Researcher: The target is a bacterial PBS lyase, with this sequence: MRNKKDTYISKEDFIKVIADFIEMGHIENIAAMFRQDKENYLLCGDLISDERYMVRIGMAVLFEELSRCNPHDLPLAIPSLRAKLRSETNYVRGDAATLLGIIGTDEAREPLKSLLNDPDRQVVEIVQDILSCP

The starting binder is this nanobody: EVQLVESGGGLVQAGGSLRLFCAASGFISDASIMAWLRQAPGKRREWVALIIGRDVIKYADSVKDRFTISRDNAKNTVSLQMNSLKPEDTAIYFCARLGVFGSNLWGQGTQVTVSS

Folding the sequences together gives this model.
């Protein structure tokens, strides 16, 4: 039976739920969600934009876990992470770059070149470290 | 297509208890977030309880210590025990599997009315 349109939950509400579980430290459960539903990779840009430091750290842990278990799915996150390289917020740009570095493909690394001239010194250092590795 | 069906709603006096049940017609992955949500007239829909698997649980502050979510995988059900009910708990309660746009499942809802 189809649910009524007015009972649909928003993408924003779902992102908040995922971020809350990440903050609580339930990284393995979120990794399992990503393995079951690849559409979750589309949310990575929004997740790395969370103001809470523990959510952003948890995203790096999540990507490390996913890189071990499902490395060829990680590129699905590239479009949303790439979009965050132009964020007005410096830590969002840096953390998005870090996740793109974990993905490590040519497609993930190419947009990082524009951040070599970033106005924030820490963003430049992050990107230099990523691009100096083969 | 998996269907979710809620039951257990009704009219109850303030301070009373109700237990809601959510039955799924087919398999729901342990990796999925199952939820109870509620919507009062004129209000936006809000989460009251979330569960992943059997033991990763989060409650909204407004229901914490009064509501208990549980999941029985053998019976393919999720339950919500609601104690110490207040008039502000009056709402349509929905069981849902949460997902990204287009992958959500939710039931038709069950009315809970708490009289003062």
């Amino acid at each position: 039976m189809r649910n009524k349109k007015d009972t649909y939950i928003s993408k924003e509400d779902f992102i908040k739920v995922i971020a809350d579980f990440i903050e609580m430290g339930h990284i393995e459960n979120i990794a399992a969600m990503f393995r079951q539903d690849k559409e979750n990779y589309l949310l990575c840009g929004d997740l790395i934009s969370d103001e809470r430091y523990m959510v952003r750290i948890g995203m790096a842990v999540l990507f490390e876990e996913l890189s071990r278990c499902n490395p060829h799915d990680l590129p699905l996150a590239i479009p949303s992470l790439r979009a965050k390289l132009r964020s007005e917020t410096n830590y969002v740009r840096g953390d998005a770059a870090t996740l793109l570095g974990i993905i490590g493909t040519d497609e993930a690394r190419e947009p990082l070149k524009s951040l070599l001239n970033d106005p924030d010194r820490q963003v430049v250092e992050i990107v230099q470290d990523i691009l100096s590795c083969p | 297509e998996v269907q979710l069906v809620e039951s257990g709603g009704g009219l109850v006096q303030a301070g009373g208890s109700l237990r809601l049940f959510c039955a799924a017609s087919g398999f729901i992955s342990d990796a999925s977030i199952m939820a109870w949500l509620r919507q009062a007239p004129g209000k936006r829909r809000e989460w009251v309880a979330l569960i992943i698997g059997r033991d990763v649980i989060k409650y909204a502050d407004s229901v914490k210590d009064r509501f208990t979510i549980s999941r029985d995988n053998a019976k393919n059900t999720v339950s919500l025990q609601m104690n110490s009910l207040k008039p502000e708990d009056t709402a349509i309660y929905f069981c849902a599997r949460l997902g990204v746009f287009g992958s959500n499942l939710w039931g038709q809802g069950t009315q809970v009315t708490v009289s003062s």

Modeller: Every structure and binding outcome here is predicted from a model of the interface, not measured.

Researcher: Should I expect the binder mutation I57T to leave binding intact, or change it?

Modeller: Change it, for the better, according to the prediction. In CDR2, Ile57 only grazes the target's Met24, and Thr57 grazes both Met24 and Phe21. A smaller, more polar side chain may suit a position at the edge of the interface, but such faint contacts don't explain the gain. This variant becomes the running best.

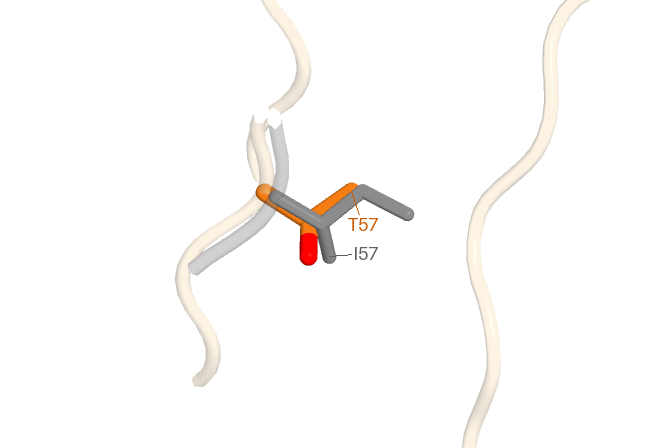
Close-up of I57T, with the old side chain gray and the new one orange; target residues, otherwise blue, are too distant to be drawn. Only one of the repeated predictions is pictured each time, with dashes for its possible hydrogen bonds; the text counts only contacts that most of the models share.

Researcher: Is N104Q expected to enhance affinity or reduce it?

Modeller: It is expected to enhance it. Asn104, in CDR3, only brushes the target's Tyr8 and Ile9. Gln104 rests against Tyr8 and hydrogen-bonds to the backbone of Ile9, probably because its extra methylene brings the amide within reach. The gain comes even though binder Leu37, Val100 and Phe101 lose their respective contacts with target Ile9, Asn40 and Lys11. N104Q is carried forward.

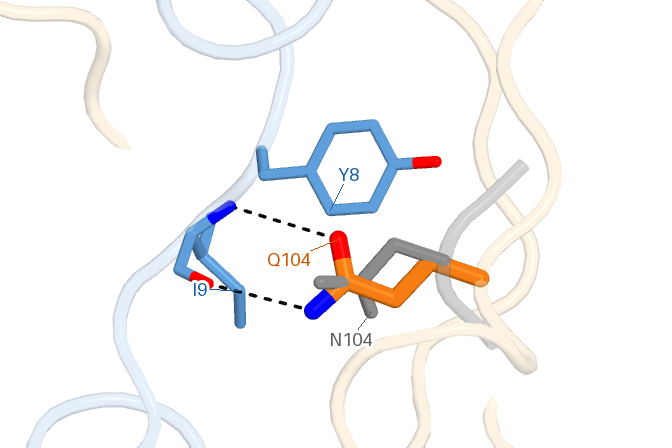
N104Q beside target Tyr8 and Ile9.

Researcher: Is a variant with I52R and V100I better, worse, or the same as the running best?

Modeller: Far worse, as predicted. In the running best, Ile52 in CDR2 lies against target Phe21 and Asn29, while Val100 in CDR3 meets target Phe14, Glu39 and Leu43. The variant can't be placed reliably on the target, so its contacts are unknown. A long, charged arginine may fit poorly beside Phe21, but this step can't separate the mutations. Neither is kept.

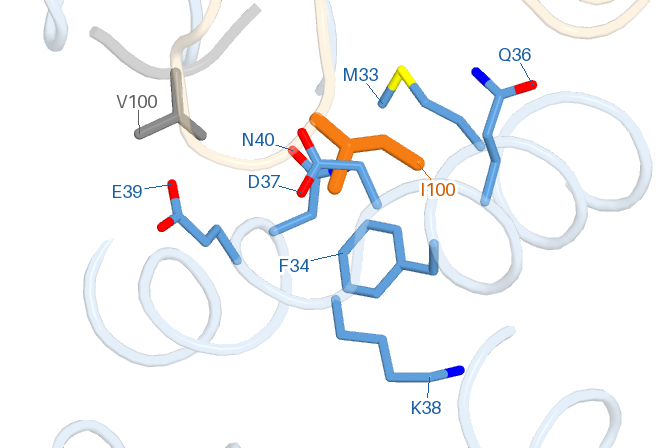
V100I, overlaid on the earlier design's pose, with target residues including Met33, Gln36, Glu39 and Asn40.

Researcher: Assume G102P is introduced. Is binding predicted to drop?

Modeller: No, it's predicted to stay about level. Neither glycine nor proline makes a lasting contact with the target from this CDR3 position, and the loop seems to tolerate proline's more restricted backbone. The running best keeps Gly102.

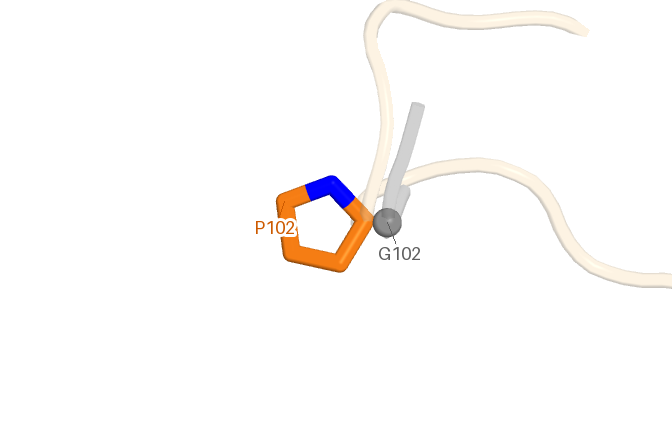
G102P, with no target residue near enough to be drawn.

Researcher: Is binding lost with S103N?

Modeller: No, it's predicted to be preserved. Ser103 in CDR3 only skims target Asp37, whereas Asn103 hydrogen-bonds to it, and binder Val100 gains contact with target Asn40. The new bond may do little more than replace bonds to water. With no clear gain, Ser103 stays.

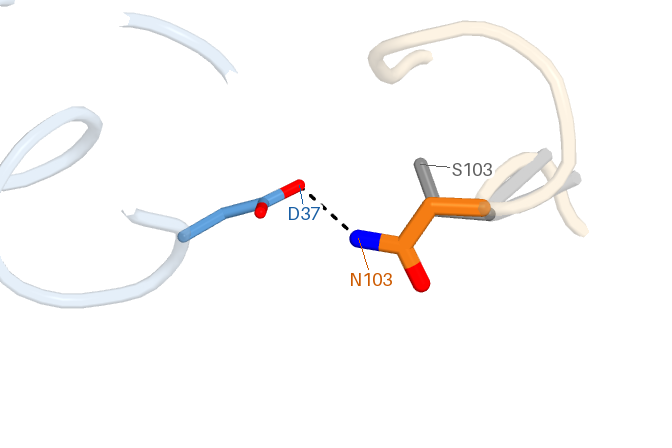
S103N beside target Asp37.

Researcher: Is Q104W likely to harm binding?

Modeller: Yes, it's predicted to be harmful. Trp104 lies against target Ile9 and Phe14, and binder Phe101 regains target Lys11. However, glutamine's contact with target Tyr8 and its hydrogen bond to the Ile9 backbone are gone. I infer that added hydrophobic surface doesn't make up for a well-placed amide here. Gln104 stays.

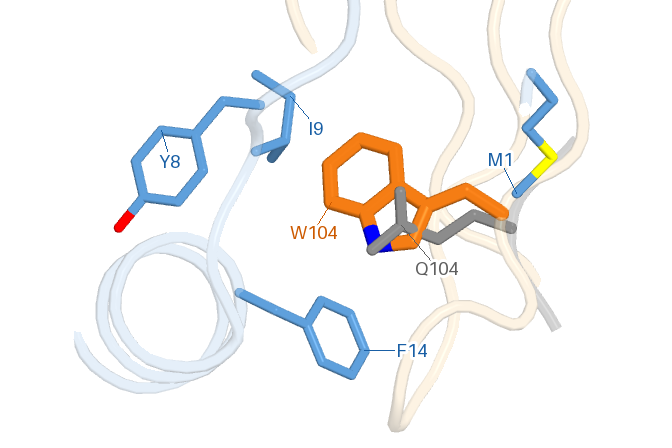
Q104W with target Met1, Tyr8, Ile9 and Phe14.

Researcher: Should I expect S103Y to change binding, or leave it intact?

Modeller: Expect it to leave binding intact. Serine's faint contact with target Asp37 gives way to tyrosine resting on target Glu39, and binder Arg97 forms a salt bridge with Asp37. Serine, asparagine and tyrosine all fare about equally, which suggests that this position contributes little despite the contacts it can make. The running best is unchanged.

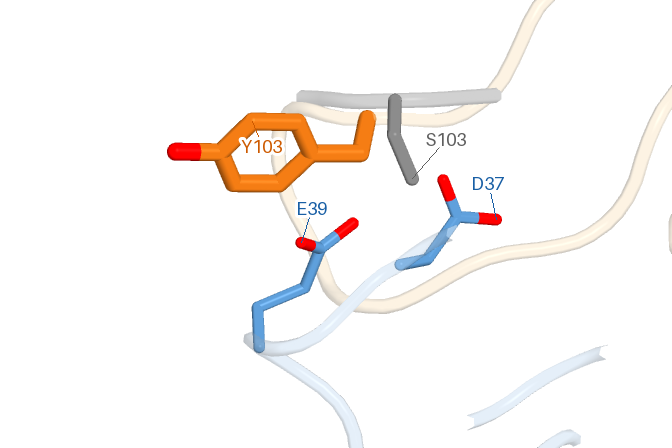
S103Y with target Asp37 and Glu39.

Researcher: Are I52R and G53Q together expected to be affinity-enhancing or affinity-reducing?

Modeller: They are expected to be strongly reducing. Beforehand, binder Ile52 sits against target Phe21 and Asn29, and its CDR2 neighbour Gly53 just reaches Asn29. Afterwards, no dependable bound arrangement emerges. Both variants containing Arg52 fare very badly, which casts suspicion on it, although each carries another mutation that could contribute. The pair is dropped.

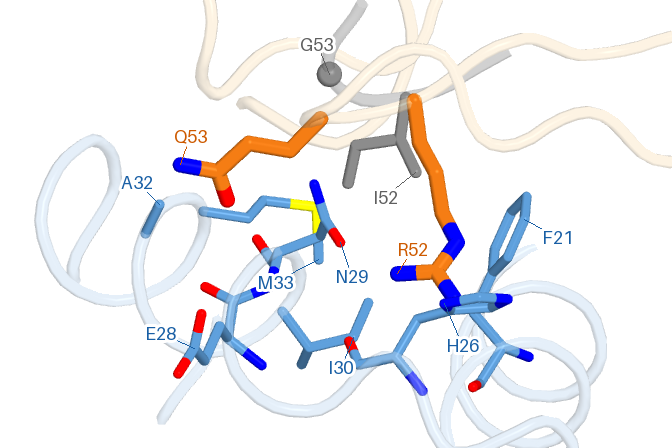
I52R and G53Q, overlaid on the earlier design's pose, with target residues including Phe21, His26, Asn29 and Met33.

Researcher: How does a variant with L50I and G53L compare with the running best: better, worse, or the same?

Modeller: Its predicted binding is far worse. In CDR2, Ile50 meets target Val17 and Phe21 as Leu50 does, and Leu53 presses on target Asn29, which glycine hardly reaches. Elsewhere, binder Leu37 gains target Ile9, but binder Ile33 loses target Phe21. Bulk at position 53, or branching nearer the backbone at position 50, may disturb the fit around that ring. The step doesn't show which, and neither is kept.

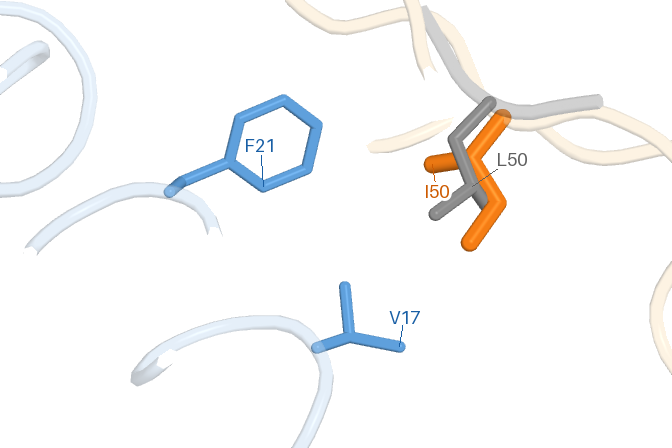
L50I with target Val17 and Phe21.

Researcher: Suppose S32Y and F101G are introduced. Is binding predicted to drop?

Modeller: No, it's predicted to rise. In CDR1, Ser32 hydrogen-bonds to target Gln36, whereas Tyr32 lies against it. In CDR3, Phe101 only brushes target Tyr8 and Glu39, and Gly101 has no persistent contact. Elsewhere, binder Trp47 now meets target Val17, binder Val100 meets target Asn40, and binder Ser103 hydrogen-bonds to target Asp37.

Tyrosine may offer a broader packing surface, and removing a little-used ring may let CDR3 settle, but neither mutation can be credited alone. Both join the running best.

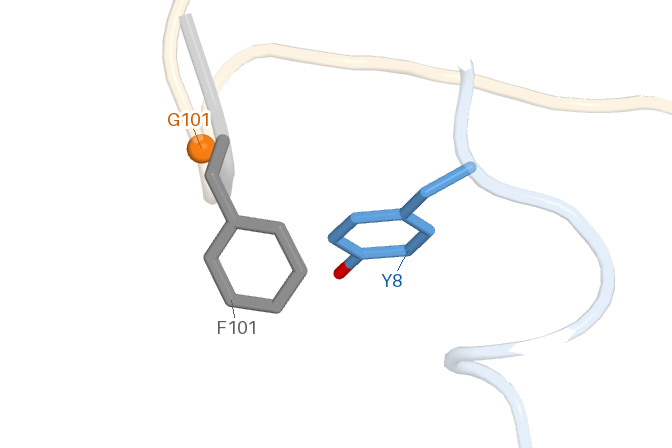
F101G with target Tyr8.

Researcher: Is binding lost with V56A?

Modeller: No, modelled binding is about the same. Val56 in CDR2 touches target Phe21 and His26, and the shorter alanine keeps only His26. Binder Lys58 gains a salt bridge with target Asp20, while binder Arg45 loses its packing against target Thr7 and its hydrogen bond to that residue's backbone. These changes may roughly cancel. Val56 stays.

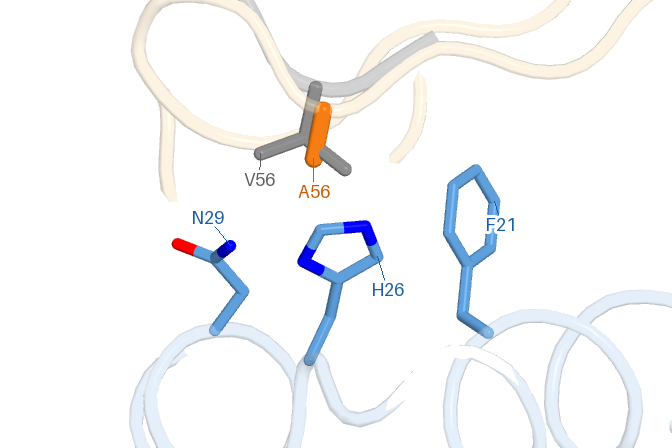
V56A with target Phe21, His26 and Asn29.

Researcher: Is L50V likely to be harmful?

Modeller: No, it's predicted to be neutral. Valine retains leucine's contacts with target Val17 and Phe21. In the binder's framework, Leu37 and Trp47 pick up target Ile9, and Trp47 also reaches target Asp13. Meanwhile, binder Lys58 loses target Phe21 and binder Val100 loses target Asn40.

Valine branches near the backbone as isoleucine does, so its tolerance hints that G53L is the greater problem in the earlier pair, without proving it. The running best keeps Leu50.

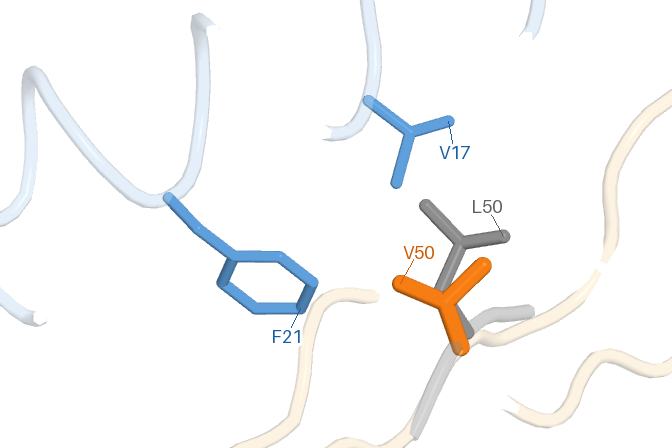
L50V with target Val17 and Phe21.

Researcher: Should I expect G53N with V56A to leave binding intact, or change it?

Modeller: Expect a change for the worse. Asn53, like glycine, only grazes target Asn29, and Ala56 here retains both target Phe21 and His26. Binder Arg45 and Lys58 lose their packing against target Thr7 and Phe21, respectively. Since V56A alone is about neutral, G53N is the likely cause, by itself or in combination. Its contacts don't explain why, but glycine may allow a loop shape that other residues strain. Neither mutation is kept.

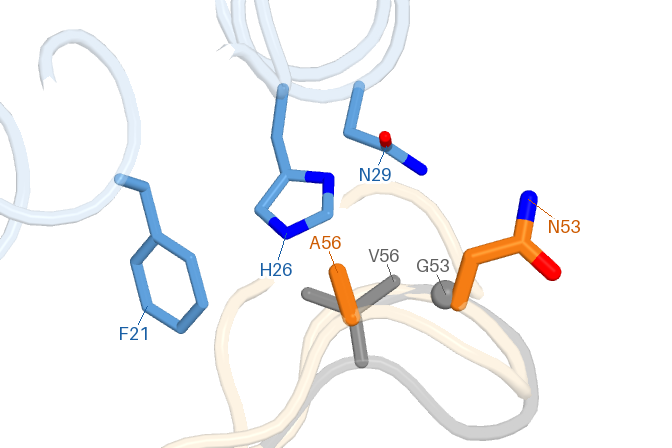
V56A and G53N with target Phe21, His26 and Asn29.

Researcher: Is Q104N expected to enhance or reduce affinity?

Modeller: It is expected to reduce it. Returning to asparagine removes the hydrogen bond to the backbone of target Ile9 and leaves no stable contact. Both side chains end in an amide, so reach is probably what matters. Gln104 stays.

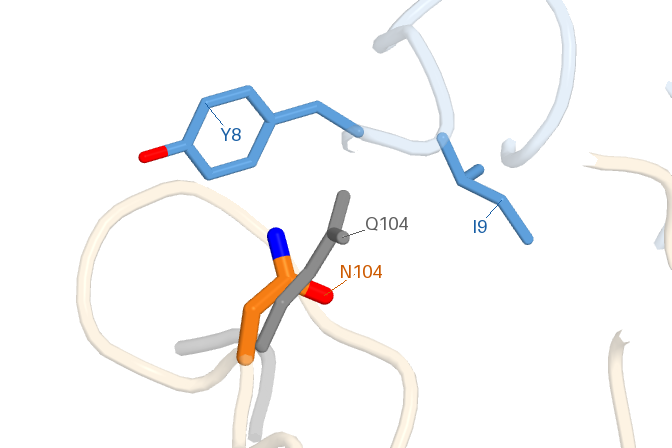
Q104N with target Tyr8 and Ile9.

Researcher: Is the I52N variant better, worse, or the same as the running best?

Modeller: Far worse in predicted binding. Ile52 fits against target Phe21 and Asn29, but with Asn52 the binder has no trustworthy placement. Here the mutation is alone, so the loss traces to position 52. Asparagine is roughly similar in size but polar, suggesting that Phe21 needs a hydrophobic partner there, which also fits both Arg52 variants. Ile52 stays.

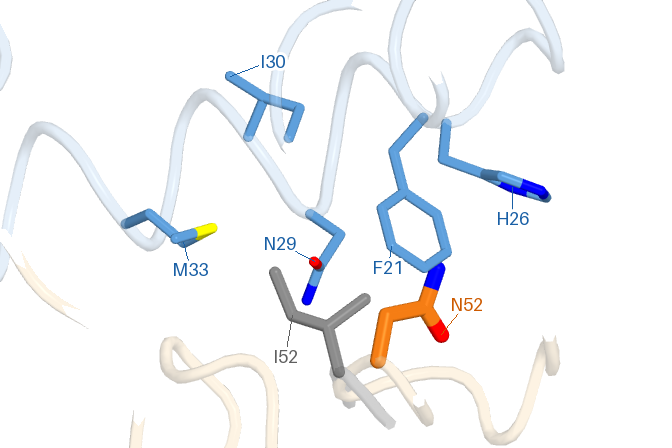
I52N with target Phe21, His26, Asn29, Ile30 and Met33.

Researcher: Which design is best overall?

Modeller: The one carrying I57T, N104Q, S32Y and F101G. It is predicted to bind far better than the starting design, and its interface is modelled with confidence.

Its sequence is: EVQLVESGGGLVQAGGSLRLFCAASGFISDAYIMAWLRQAPGKRREWVALIIGRDVTKYADSVKDRFTISRDNAKNTVSLQMNSLKPEDTAIYFCARLGVGGSQLWGQGTQVTVSS

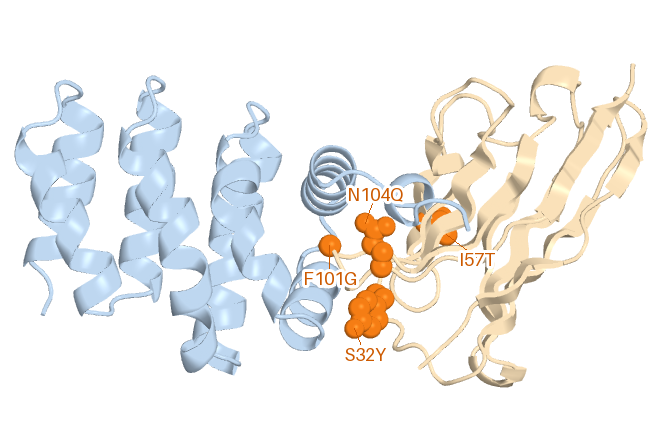
The whole final complex, with the target pale blue, the binder pale orange and the side chains that differ from the start as orange spheres.

Researcher: What does this target want from a binder?

Modeller: The predictions favor hydrophobic cover over the helical surface around target Val17 and Phe21, supplied by binder Ile33, Trp47, Leu50, Ile52 and Val56, with Lys58 alongside. Ile52 has the strongest evidence for needing a nonpolar side chain, while positions 50 and 56 each tolerate a smaller one. Nearby, they favor Gly53, and threonine over isoleucine at 57.

In CDR3, they favor Gln104, whose amide reaches the backbone of target Ile9. Binder Leu98 and Val100 cover target Phe14, though neither is tested alone. Binder Tyr32, against target Gln36, and binder Gly101 are favored as a pair, while the mutations at 102 and 103 make little difference.

The predictions argue against polar or charged residues at binder position 52, against shortening Gln104 or replacing it with tryptophan, and probably against larger residues at 53, although that position only changes alongside others.